The target was GSK3B interacting protein.

Target sequence: RMETDCNPMELSSMSGFEEDSELNGFEGTDMKDMRLEAEAVVNDVLFAVSNMFVSKSLRCADNVAYINVETREGSRYCLELTEAGLRVVGYAFDQVDDDLQTPYHETVYSLLDSLSPAYREAFGNALLQRLEALKRDGQS

Starting minibinder, 88 residues: SMILMAMFNEVMGQAEVLLAEVRKLSREKNLTPEVKHLTKLVFAHYNMIVNKSREPGLTKKEIEQLLKDAKTHRQSAKVLVEIIEPMP

All structures and outcomes described here were computed, and none was measured in an assay.

## Trial 1: Positions 41, 45, 66 and 79

With the starting design as the template, the binder replacements Leu41Val, His45Tyr, Leu66Trp and Val79Asn were predicted to impair binding severely. Leu41 had nestled among the target's Phe47, Tyr109, Phe123 and Leu127, His45 against its Phe123 and Gly124, and Val79 against its Leu131. The variant could not be placed reliably and was dropped. Lost hydrophobic contact or crowding by tyrosine may have contributed.

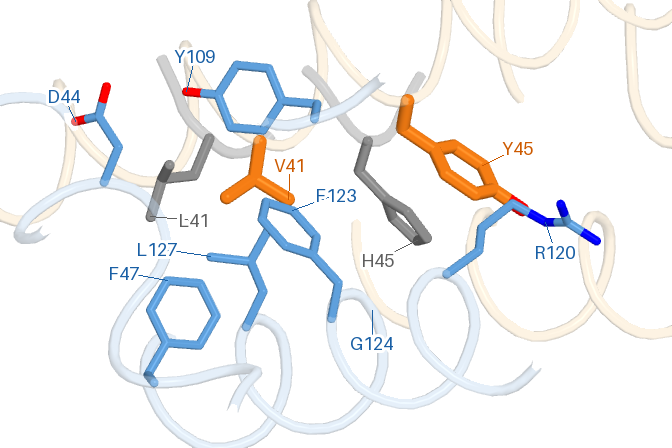
Leu41Val and His45Tyr laid onto the template's pose, with old side chains gray, new ones orange and target residues, including Tyr109, Phe123 and Leu127, blue. Only one of the repeated predictions is pictured each time, with dashes for its possible hydrogen bonds; only those that persist from model to model count as bonds in the text.

## Trial 2: Positions 52, 86 and 87

Lys52Arg, Pro86Phe and Met87Trp left computed binding about the same, so the template stayed. In a shifted pose, Arg52 on helix 2 formed a salt bridge with the target's Asp113 but also approached its positive Arg120, so attraction and repulsion may have cancelled. Neither new aromatic residue in the loop found a steady partner.

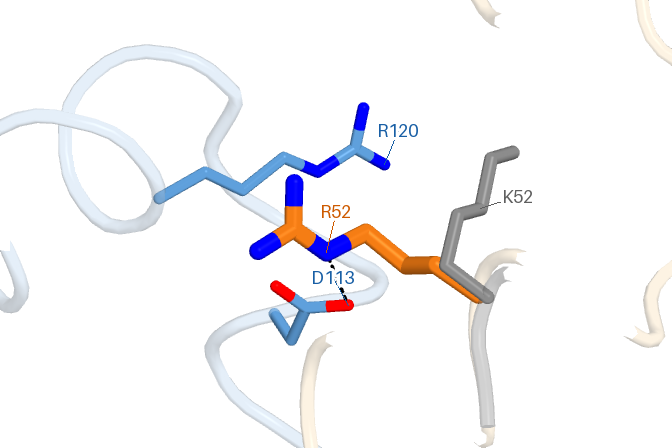
Lys52Arg with the target's Asp113 and Arg120.

## Trial 3: Positions 32, 37, 44 and 69

Thr32Asn, His37Tyr, Ala44Tyr and Asp69Tyr were expected neither to help nor to hurt, and were not kept. The binder's Tyr44 reached target Phe123 and hydrogen-bonded to the backbone of target Tyr109. However, the pose moved, binder Met48 left Tyr109, and position 69 lost its salt bridge to target Arg120, plausibly offsetting those gains.

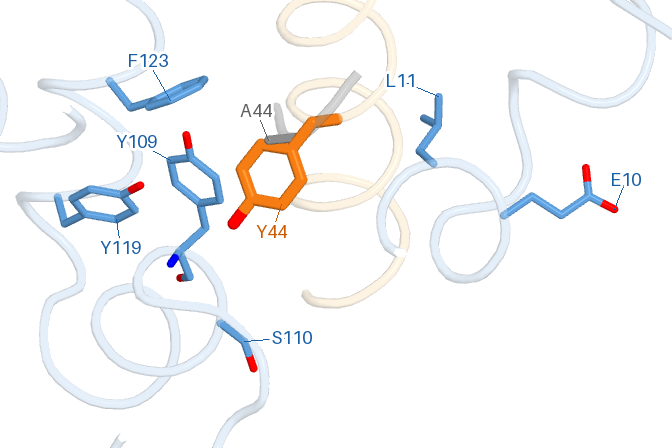
Ala44Tyr with target residues including Tyr109, Tyr119 and Phe123.

## Trial 4: Positions 38, 41, 47 and 69

The modelled interaction held steady with Leu38Tyr, Leu41Met, Asn47Lys and Asp69Leu, and the template was retained. Tyr38 on helix 2 extended its reach to the target's Leu127 and Leu134, while Met41 kept leucine's hydrophobic partners. Uncharged Leu69 gave up the salt bridge to target Arg120, which may have masked a benefit elsewhere.

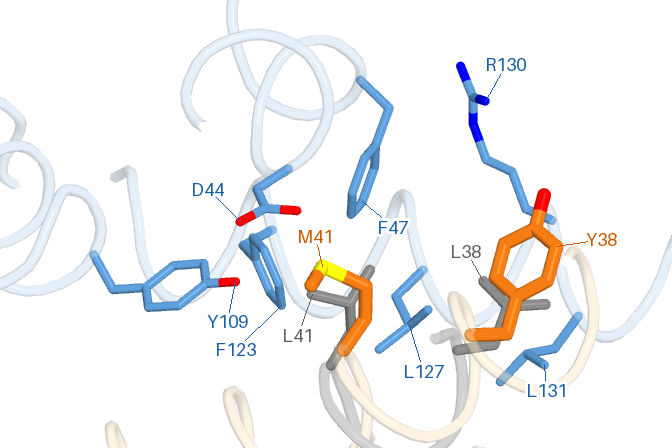
Leu41Met and Leu38Tyr near the target's Phe123, Leu127, Arg130 and Leu131.

## Trial 5: Positions 43, 68 and 75

Phe43Met, Lys68Glu and Gln75Arg made no clear difference to predicted binding and were set aside. Helix 3 effectively traded salt bridges, losing one from Lys68 to target Glu121 and gaining one from Arg75 to target Glu132. Position 43 likewise exchanged hydrophobic partners, from the target's Met14 to its Leu11.

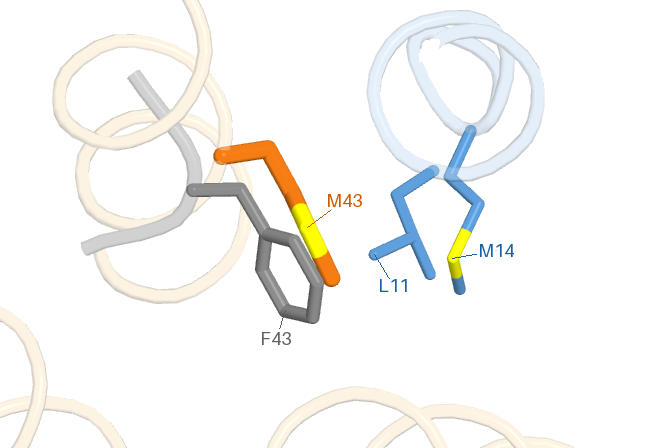
Phe43Met with the target's Leu11 and Met14.

## Trial 6: Positions 34, 72, 83 and 86

After Glu34Gln, Thr72Leu, Ile83Asn and Pro86Ser, computed binding was essentially unchanged, and the template stood. On helix 3, Leu72 added contact with target Asn125. Polar Asn83 hydrogen-bonded to the backbone of target Lys135 but let go of Leu131, while the binder's Val79 and Glu82 no longer rested against Lys135. Gains and losses apparently balanced.

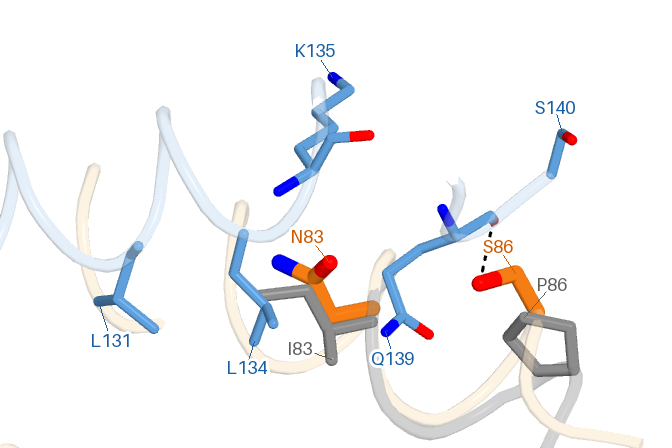
Ile83Asn and Pro86Ser near the target's Leu131, Leu134, Lys135 and Gln139.

## Trial 7: Positions 38, 69 and 72

Leu38Ala, Asp69His and Thr72Gln were predicted to be roughly neutral and were not carried forward. Small Ala38 only grazed the target's leucines, and His69 lacked the salt bridge to target Arg120. In the shifted pose, new hydrogen bonds from binder Gln72 to target Asn125 and from binder His37 to target Arg130 may have compensated.

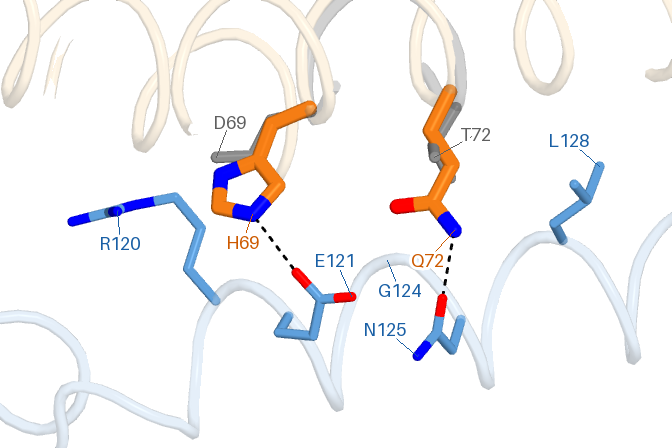
Thr72Gln and Asp69His near the target's Arg120, Glu121, Gly124 and Asn125.

## Trial 8: Positions 44, 48 and 49

Ala44Met, Met48Ala and Ile49Val, all on helix 2, left the modelled interaction about as strong and the template in place. Shortening Met48 removed its contacts with the target's Tyr119, Arg120 and Phe123, leaving Tyr109. The new Met44 lay against target Asp44 and Tyr109, so bulk added one turn away perhaps made up the loss.

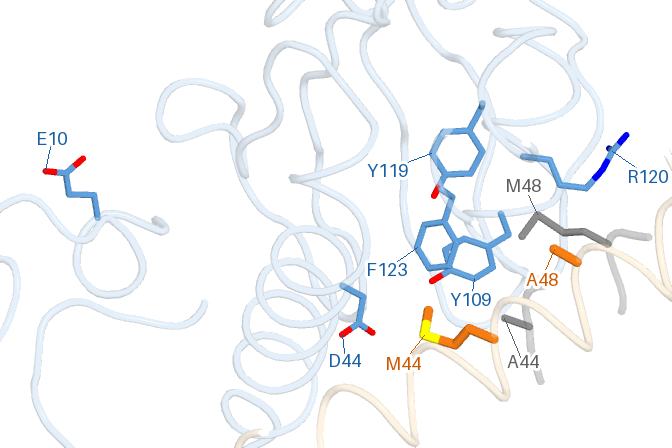
Met48Ala and Ala44Met near the target's Asp44, Tyr109, Tyr119 and Phe123.

## Trial 9: Positions 43, 66, 76 and 82

With Phe43Met, Leu66Phe, Ser76Arg and Glu82Ile, computed binding went down sharply, and the variant was rejected. Ser76 on helix 3 had only brushed the target, whereas arginine pressed against its Gly124, Leu127, Leu128 and Leu131. A large charged group probably suited this hydrophobic surface poorly: the pose shifted, and binder His45 and Met48 lost contacts. Yet Ile82 also forfeited a salt bridge to target Lys135, and Met43 lost target Met14, so no single cause was isolated.

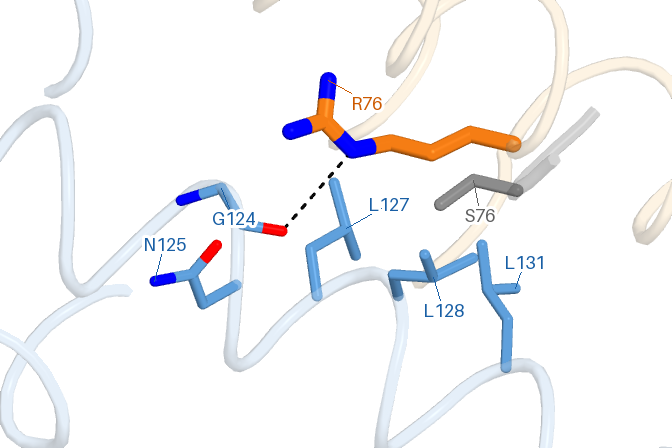
Ser76Arg near the target's Gly124, Leu127, Leu128 and Leu131.

## Trial 10: Positions 38, 44, 52 and 69

Leu38Val, Ala44Ile, Lys52Met and Asp69Glu were expected to have little effect and were not adopted. Each position kept its target partners, consistent with that outcome. In particular, Glu69 preserved the negative charge and the salt bridge to target Arg120 despite its extra length.

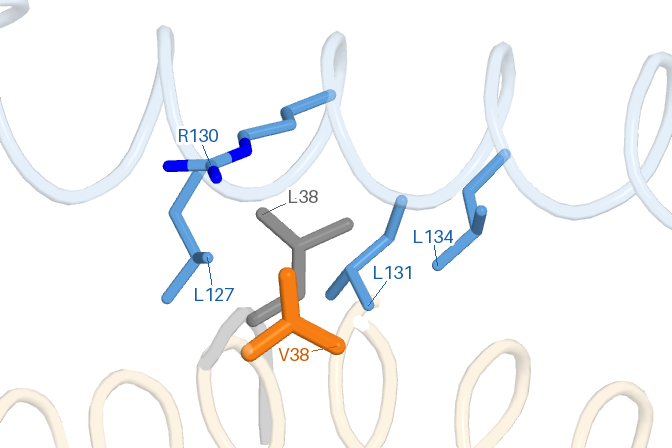
Leu38Val with the target's Leu127, Arg130, Leu131 and Leu134.

## Trial 11: Positions 41, 45 and 87

Predicted binding stayed level with Leu41Arg, His45Gln and Met87Asp, and the template remained. In an altered pose, Arg41 still touched the target's Phe47, Phe123 and Leu127 while hydrogen-bonding to the backbone of its Asn43 and Asp44. Arginine's long stem probably stood in for leucine, with the charged tip tolerated because it found polar partners.

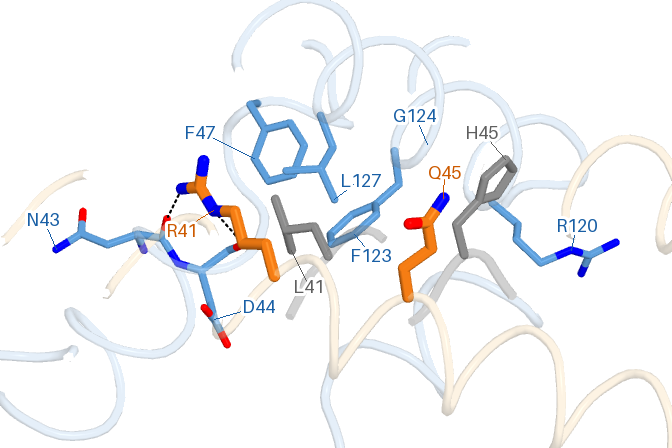
Leu41Arg and His45Gln near the target's Asn43, Asp44, Phe47 and Phe123.

## Trial 12: Positions 33, 38, 42 and 43

Pro33Lys, Leu38Tyr, Val42Asp and Phe43Leu were predicted to improve binding, and all four entered the template. Where Leu38 had met the target's Arg130 and Leu131, the broader tyrosine also covered Leu127 and Leu134. Binder His45 gained a hydrogen bond to the backbone of target Arg120. Leu43 kept target Met14, Asp42 only skimmed Leu127, and Lys33 had no steady partner. Tyr38 was a plausible contributor, but it had brought no net gain with different companions in trial 4.

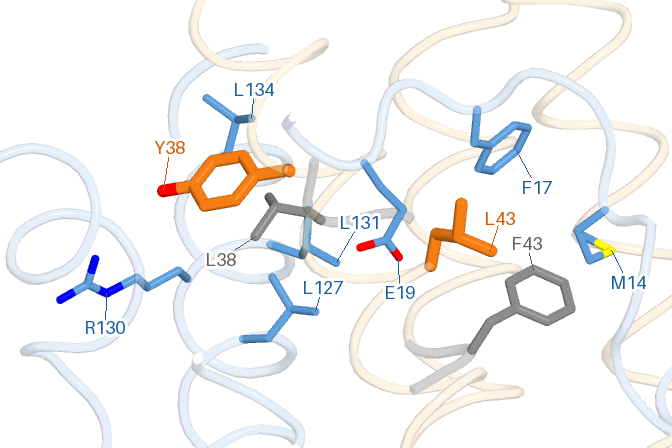
Leu38Tyr and Phe43Leu near the target's Met14, Leu127, Arg130 and Leu134.

## Trial 13: Positions 14, 26 and 27

Gln14Glu, Ser26Ala and Arg27Lys made the modelled interaction stronger, and this variant became the template. None of these helix 1 positions had steadily touched the target, but Lys27 now met its Ser15. Binder Asn9 also hydrogen-bonded to target Thr4, while binder Thr39 and Asn47 reached target Phe17 and Pro8, respectively. The benefit may therefore have been largely indirect, through a better fit of the target's N-terminal segment.

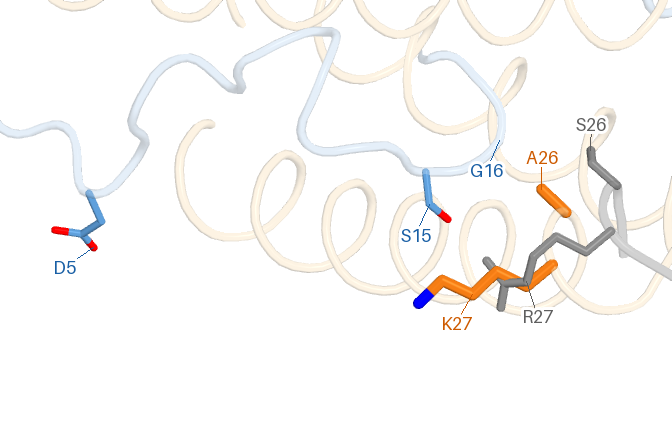
Ser26Ala and Arg27Lys with the target's Asp5, Ser15 and Gly16.

## Trial 14: Positions 42, 54 and 58

Asp42Val, Arg54Leu and Leu58Met were expected to hurt and were discarded. Arg54 on helix 2 had hydrogen-bonded to the target's Asn7 and the backbone of its Cys6. Leucine's side chain offered no such donors and made no lasting contact, and binder Asn9 lost target Thr4 and Asp5. Since position 42 still touched target Leu127 and position 58 stayed out of contact, a loosened N-terminal segment seemed the likeliest explanation.

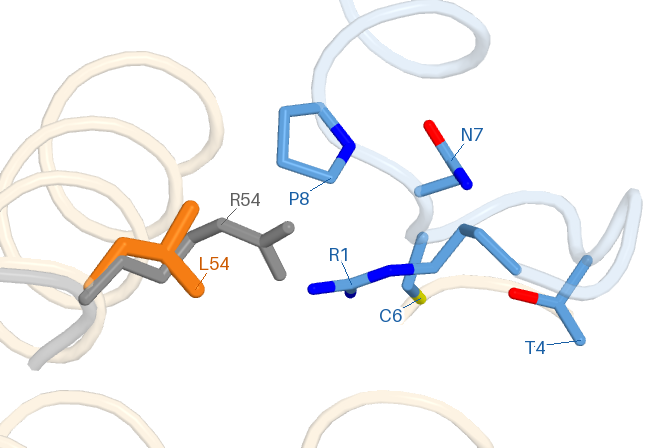
Arg54Leu near the target's Thr4, Cys6 and Asn7.

## Trial 15: Positions 38, 45 and 72

With Tyr38Leu, His45Phe and Thr72Asn, computed binding went down, so the template was kept. Returning to Leu38 removed its contact with target Leu134, while Phe45 added target Arg120. Asn72 hydrogen-bonded to the target's Asn125 and Gly124 backbone but left its Leu128. The new polar bonds may not have repaid the reduced coverage of the leucines.

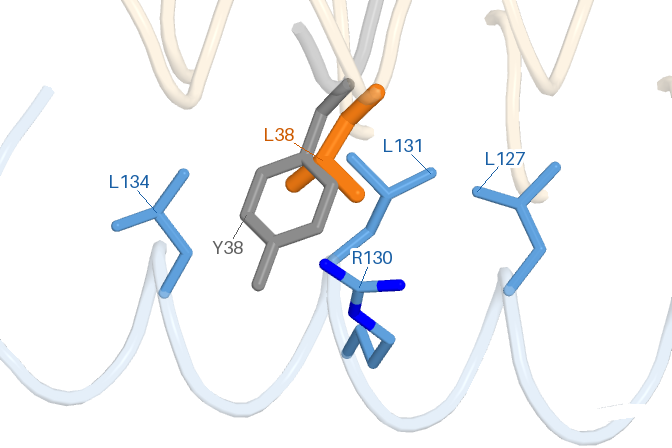
Tyr38Leu with the target's Leu127, Arg130, Leu131 and Leu134.

## Trial 16: Positions 40, 46, 65 and 83

Lys40Tyr, Tyr46Ile, Gln65Tyr and Ile83Trp were predicted to impair binding and were not retained. Position 40 lost its salt bridge to target Asp44, position 46 its hydrogen bond to the backbone of target Asn7, and position 65 its contact with target Glu121. Binder Asn9 again released target Thr4 and Asp5. Bulkier Trp83 reached no new partners, so the lost polar contacts probably went uncompensated.

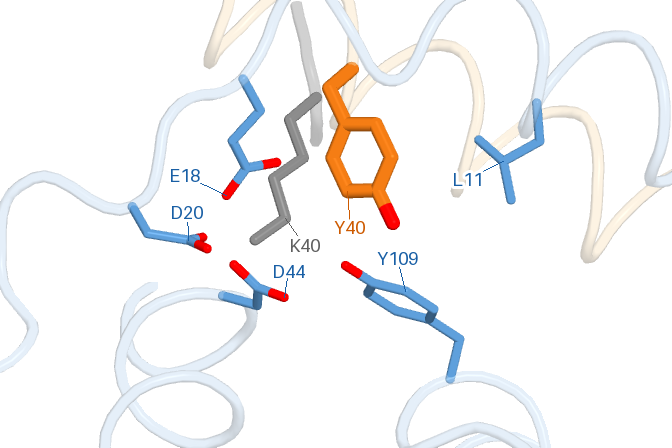
Lys40Tyr near the target's Glu18, Asp20 and Asp44.

## What the predictions favored

The best design came from trial 13 and was predicted to bind far better than the start. It carried Gln14Glu, Ser26Ala, Arg27Lys, Pro33Lys, Leu38Tyr, Val42Asp and Phe43Leu.

Final sequence: SMILMAMFNEVMGEAEVLLAEVRKLAKEKNLTKEVKHYTKLDLAHYNMIVNKSREPGLTKKEIEQLLKDAKTHRQSAKVLVEIIEPMP

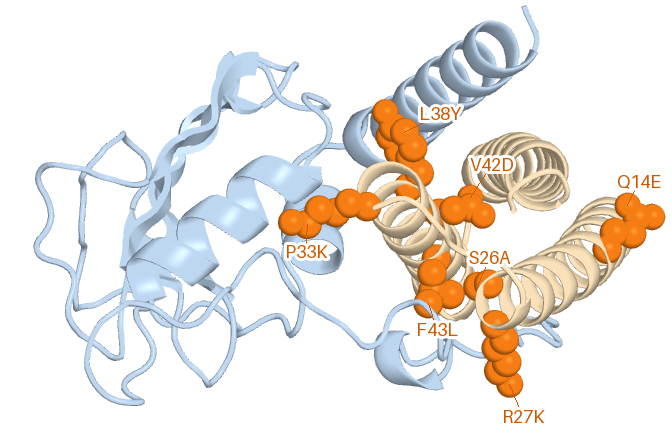
The final complex, with the target pale blue, the binder pale orange and side chains that differ from the start as orange spheres.

Because replacements always came in groups, preferences at single positions remained inferences. The predictions favored broad hydrophobic coverage of the target's Tyr109, Phe123 and the leucines from Leu127 to Leu134. Binder Tyr38, Leu41, His45 and Met48 supplied it from helix 2, and Thr72, Val79, Leu80 and Ile83 from helix 3. An aromatic ring appeared useful at 38, while 41 tolerated leucine or the long chains of methionine and arginine. Around this patch, binder Lys40, Lys68, Asp69 and Glu82 offered opposite charges to target Asp44, Glu121, Arg120 and Lys135, respectively, although the bridges from 68 and 69 could be traded for other contacts.

The predictions also favored holding the target's N-terminal segment, with hydrogen-bonding side chains at binder positions 9, 46, 47 and 54 and a hydrophobic one at 43. They disfavored combinations that removed those bonds at 46 or 54, put bulky arginine in place of small Ser76, or joined a shortened residue at 41 with a larger ring at 45 and a polar residue at 79.